The target was an ankyrin repeat domain-containing protein from the Bacteroidota/Chlorobiota group.

Target sequence: MKKIIFTLLILISGFLKAQNTAVFEAARTNDLKTIENFIKEGNDINLLNSSGYSLLILSVYNNNYEVASYLISQKANLDIQDSSGNSALMGACFKGYSSLVELLLIHKASPDLVNYNKANALFFAATFGQVKCVEILLKYKINTHQKDIFGKTALDYALNQENDSIVSLLK

Starting minibinder, 70 residues: MTKEEILKEIEELKAEIRETKKAIFALFFSDKGSEGMDPKRRNAKLNELFIKYDEQMKELRKLKKMLKNA

Backbone model:
Amino acid sequence: MKKIIFTLLILISGFLKAQNTAVFEAARTNDLKTIENFIKEGNDINLLNSSGYSLLILSVYNNNYEVASYLISQKANLDIQDSSGNSALMGACFKGYSSLVELLLIHKASPDLVNYNKANALFFAATFGQVKCVEILLKYKINTHQKDIFGKTALDYALNQENDSIVSLLK
Amino acid sequence: MTKEEILKEIEELKAEIRETKKAIFALFFSDKGSEGMDPKRRNAKLNELFIKYDEQMKELRKLKKMLKNA
């Protein structure tokens, strides 16, 4: 009796690990059906992989709008921060995924989060030349005066790069 | 510099910028890219890459201004 129960617990643990691996891969590859089944089975929508990434973070970093939209509709936490303190919003701004930036902000992702470098999403949009993302962030009252660990704002980086479009938006 | 020389330098710099952004993404936004790296070393590398990116973008805009005036 005890050996059978112990063996069953080991097999269940291995199955759950395989299922979790598959669902994180589904988030990377825009496999909506696998994500839907995982959530409908009552699994934790905010589950983190071993590197601290949520399903939403992986879907957004990979520009997987369908999976990201589904997870948002199912009340995923939009403000989970990865092992660098980066949120889904910050990664979308780095990559210039303006439709995902707007989707996250419409659903109340916090524009006020800072990563472990004290940078907010505006830092990523401005530093990496994502003009449309800067415009969207300004509509949602992002803190334009946030200073990173070097004491620099998004405007400081745009000035150093001589990015006239972003300088004009942030002045 | 000639227009052809400026255009060649712009394309080479864009390729370098693409590699710098890829390295930043791997360290900052990829669950695989910083695997096994000491956090202090990762942060030092990221800071190095951000400085490099800023300088590359400044040079790119300089070249684009030269092209417009050529």

All structures and effects on binding came from computed models of the complex, not from measurements.

Candidate 1 carried R42->K/R61->Y in helix 2. R42 had hydrogen-bonded to target S84, while R61 had bonded to the backbone of target Q161 and rested against E162 and N163. Relative to the starting design, predicted binding improved, and this became the working design. K42 only grazed target S84; the new tyrosine lay against target Q161 and N163 and hydrogen-bonded to the latter. Binder K58 also reached target Q161, and binder K65 paired with target D164. These added contacts may have helped, but neither mutation was isolated.

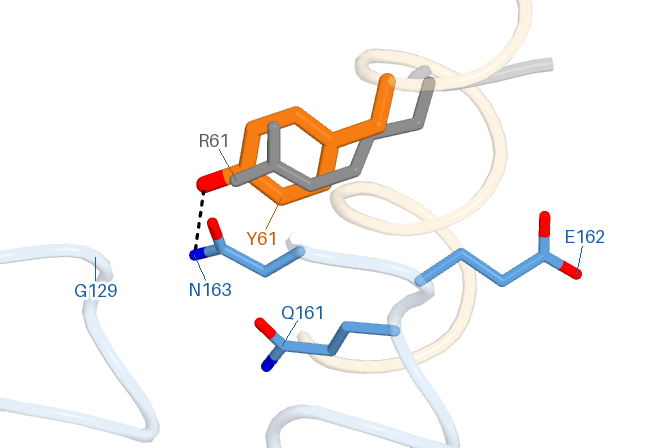
R61->Y beside target Q161, E162 and N163, with the old side chain gray, the new one orange and target residues blue. Each close-up shows one of several predicted models, with close polar atoms joined by dashes; a bond that most other predictions lack is treated as absent in the text.

Candidate 2 made K21->L/F29->Y in helix 1. K21 had touched target F128, and F29 had nestled among target Y61, N86, M90, G91, F94 and F124. The pair was flagged as much looser, by prediction, than the working design. No reliable bound arrangement emerged. Possibly the largely nonpolar pocket could not accommodate tyrosine's hydroxyl.

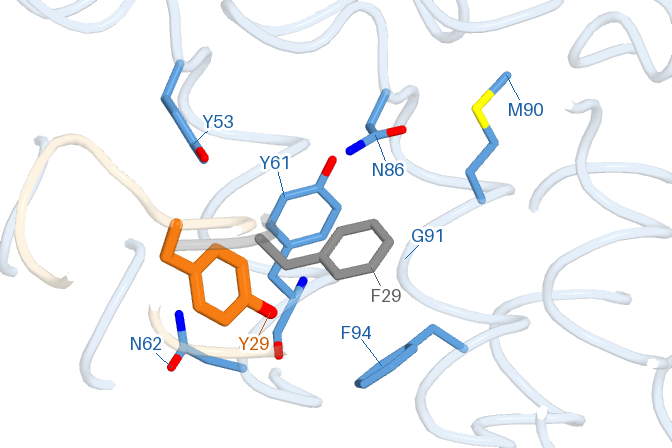
F29->Y, overlaid on the earlier design's pose, among target Y61, N86, M90, G91 and F94.

Candidate 3 combined F28->S/S30->Q/K65->R. F28 in helix 1 had leaned on target S84 and F124, the backbone of loop residue S30 had bonded to target Y53, and K65 in helix 2 had paired with target D164. The variant was modelled as a worse binder than the working design. S28 kept a backbone hydrogen bond to target N86 but lost the ring's packing, Q30 merely brushed target Y53, and R65 switched to target E162. The lost packing or the lost loop bond could have been responsible.

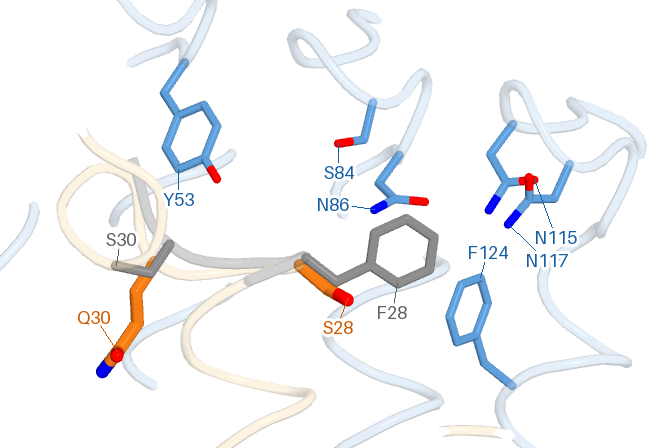
F28->S/S30->Q near target Y53, S84, N86 and F124.

Candidate 4 placed I24->E/F25->Y/F29->M in helix 1. I24 had contacted target F94 and F128, F25 had met target Y61, F94 and K95, and F29 had filled its pocket. Introducing these mutations sharply decreased predicted affinity. The binder could not be placed with confidence. A carboxylate facing two aromatic rings was a plausible cost, as was removing the pocket's phenylalanine.

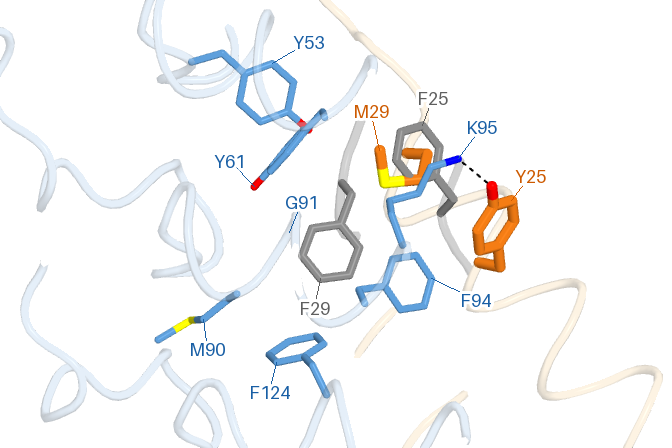
F25->Y/F29->M with target Y61, M90, F94, K95 and F124.

Candidate 5 altered the binder by S30->F/K42->S/F50->V. The S30 backbone had bonded to target Y53, K42 had skimmed target S84, and F50 in helix 2 had pressed against target F123 and F128. The modelled grip was greatly loosened, leaving no trustworthy pose to inspect. Valine may have been too short to reach the aromatic patch, or the bulky loop residue may have interfered.

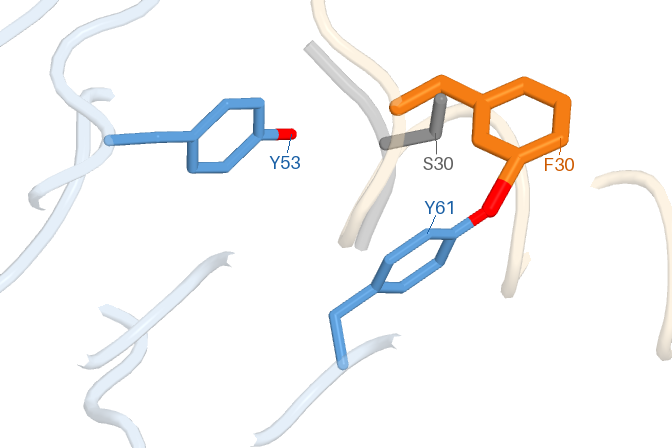
S30->F beside target Y53 and Y61.

Candidate 6 carried F28->A/M57->W/K58->S. F28 had covered target S84 and F124, while M57 and K58 in helix 2 had both touched target Q161. Relative to the working design, computed binding improved, and all three mutations were carried forward. The A28 backbone bonded to target Y53 rather than N86, W57 lay against target Q161, and S58 hydrogen-bonded to target N160. Binder K21, D31 and P39 gained contacts with target F94, L58 and S83, respectively, although some contacts with target Y61 and Q161 disappeared. This suggested that the binder had settled into a better fit, with no single mutation identifiable as the cause.

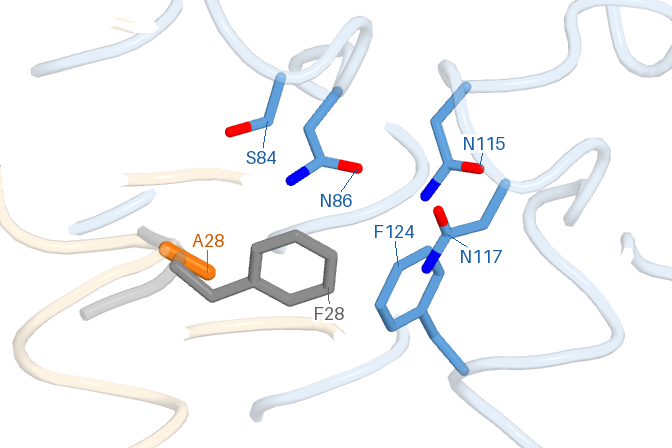
F28->A near target S84, N86 and F124.

Candidate 7 made A28->E/P39->L. The A28 backbone had bonded to target Y53, and P39, early in helix 2, had rested on target S83. The prediction flagged this pair as far looser than the working design. E28 hydrogen-bonded to target N86 and touched target F124, L39 hardly reached target S83, and binder S58 lost its bond to target N160. Stripping water from a carboxylate beside an aromatic ring may have cost more than the new bonds returned; losing proline could also have disturbed the start of the helix.

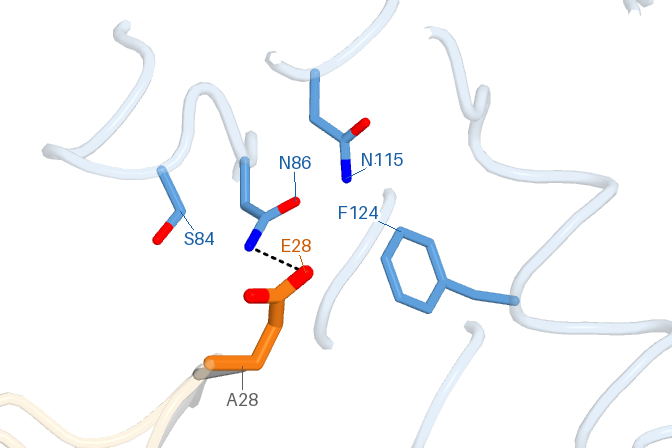
A28->E with target S84, N86, N115 and F124.

Candidate 8 combined K21->E/D31->N. K21 had lain across target F94 and F128. Loop residue D31 had formed a salt bridge with target R28, hydrogen-bonded to target N49 and touched target Y53 and L58. The variant was predicted to be a worse binder than the working design. E21 retained only target F128, and N31 held no stable contact. Removing the negative charge probably released the loop from target R28, though E21 may have contributed.

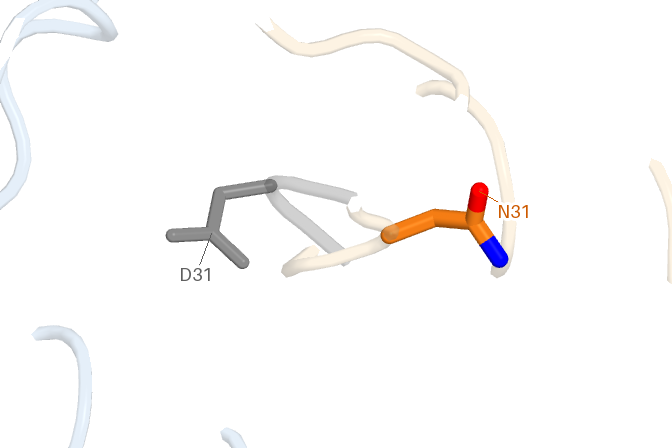
D31->N, with the old binder overlaid on the new pose and no target residue near enough to draw.

Candidate 9 brought in F25->R/A28->P/N47->T. F25 had sat against target F94 and K95, A28 had bonded to target Y53, and N47 in helix 2 had bonded to target N117. Introducing the three greatly decreased computed affinity. R25 and T47 made only glancing contacts, while P28 kept the backbone bond and touched target F94. Binder F29 slid from target N86 and M90 toward K95. Arginine beside a target lysine and proline within a helix were both plausible liabilities.

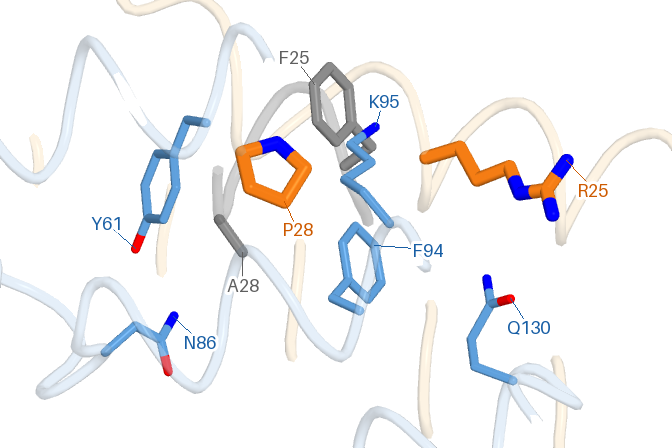
F25->R/A28->P near target N86, F94, K95 and Q130.

Candidate 10 altered helix 2 by N47->T/W57->V. N47 had hydrogen-bonded to target N117, and W57 had leaned on target Q161. The predicted grip was loosened. Both replacements kept those partners, and T47 added target F150, but binder P39 left target S83 and binder D54 lost its backbone bond to target N160. Valine's smaller surface may have mattered; the contacts gave no clear explanation.

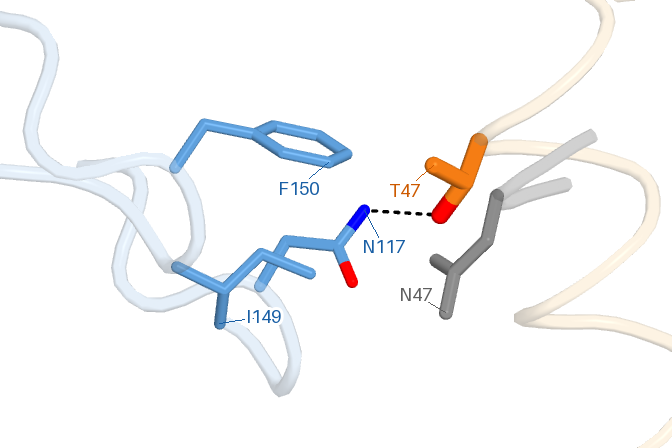
N47->T beside target N117, I149 and F150.

Candidate 11 carried K42->I/N43->Q in helix 2. K42 had hydrogen-bonded to target S83, and N43 to target S84 and the S83 backbone. Predicted binding persisted about unchanged, and the working design was kept. I42 grazed target S84, while the longer Q43 bonded to target N117. Either the new bond compensated or the bonds to these serines contributed little.

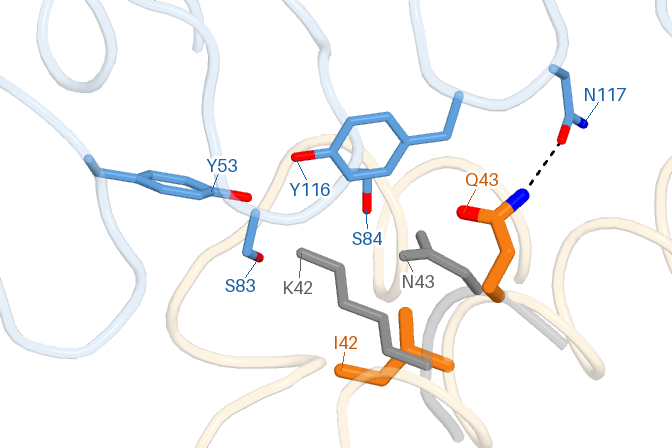
K42->I/N43->Q near target S83, S84 and N117.

Candidate 12 made F29->A/N47->A/K64->F. F29 had occupied the pocket around target M90 and F94, N47 had bonded to target N117, and K64, late in helix 2, had scarcely met target E162. The set was flagged as far looser in the model than the working design. Its placement on the target was uncertain. Emptying the pocket seemed the likeliest cause, since a methyl group offers little of a ring's surface.

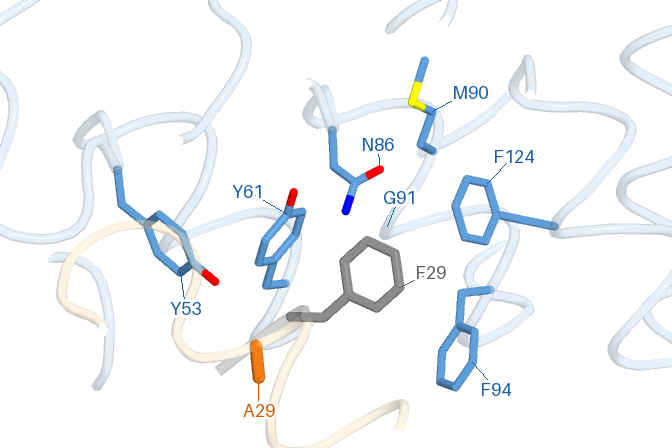
F29->A, overlaid on the earlier design's pose, among target Y61, M90, F94 and F124.

Candidate 13 combined K21->M/S34->T/N43->Y. K21 had contacted target F94 and F128, loop residue S34 had brushed target S51, and N43 had bonded to target S83 and S84. The variant was computed to be a much worse binder than the working design. M21 kept only target F128, T34 had no lasting partner, and Y43 packed against and hydrogen-bonded to target Y116 and N117. Binder P39 and F50 lost target S83 and F124, respectively, suggesting that the large tyrosine had displaced helix 2.

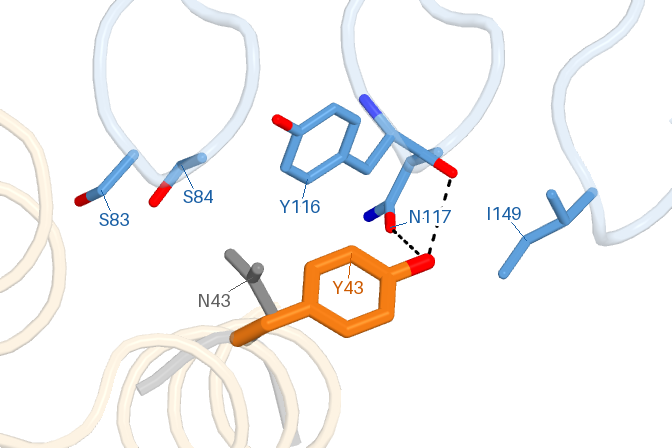
N43->Y with target S83, S84, Y116 and N117.

Candidate 14 was the single binder mutation Y61->R, restoring the starting residue. The tyrosine had by then been resting against target E162. Introducing arginine increased predicted affinity, and this became the working design. R61 touched the same residue, so the contacts did not explain the gain. A positive charge near the glutamate may have helped, although no salt bridge appeared. Tyrosine's place in an earlier successful pair had not established its own worth.

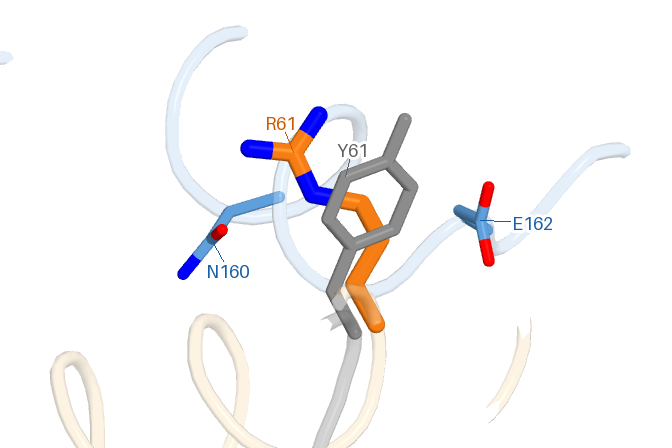
Binder Y61->R beside target N160 and E162.

Candidate 15 altered the binder by F29->M/N47->H. F29 had contacted target Y61, N86, M90, G91, F94 and F124, and N47 had bonded to target N117. The modelled grip was loosened. M29 stayed at the pocket and reached target K95 but lost N86, M90 and F124, while H47 traded the hydrogen bond for contact with target F150. Flexible methionine appeared to fill the site less completely than a flat ring.

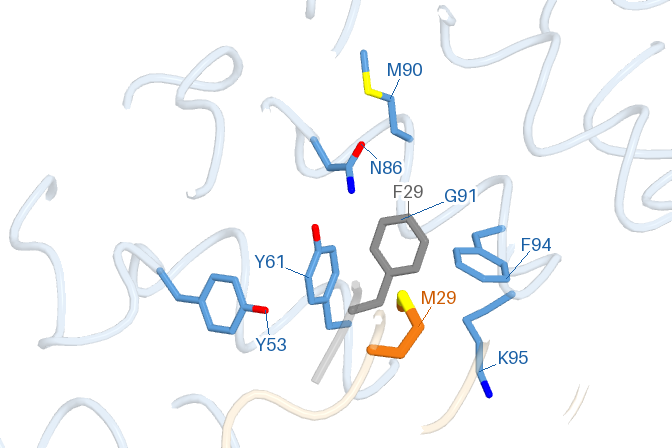
F29->M among target Y61, N86, M90, F94 and K95.

The best design overall was candidate 14, which differed from the start by F28->A/R42->K/M57->W/K58->S. It had a confidently modelled interface and was predicted to bind far better than the starting design.

Final sequence: MTKEEILKEIEELKAEIRETKKAIFALAFSDKGSEGMDPKRKNAKLNELFIKYDEQWSELRKLKKMLKNA

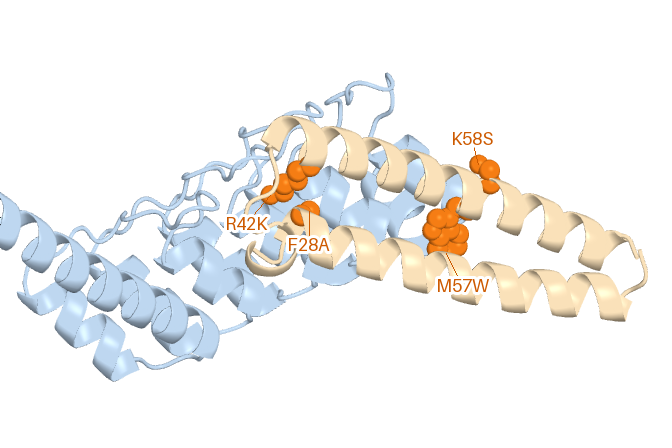
The final complex, with the target pale blue, the binder pale orange and side chains changed from the start as orange spheres.

The predictions favored a nonpolar center: binder F29 in the pocket around target M90, G91 and F94, with binder I24, F25, F50 and Y53 covering the patch formed by target F94, F124 and F128. Every candidate that replaced F29, I24, F25 or F50 fared worse, though always alongside other mutations. Around this center, the models favored acidic D31 facing target R28, the long K21 side chain across target F94 and F128, and hydrogen bonds from N47 to target N117 and from D54 to target N160. Small A28, large W57 and polar S58 were favored as a set, and arginine over tyrosine at binder position 61 on its own. Binder positions 42 and 43 tolerated isoleucine and glutamine together. The predictions argued against combinations that put acidic residues at binder positions 21, 24 or 28, arginine at 25, proline at 28 or bulky rings at 30 or 43, or that neutralized binder D31.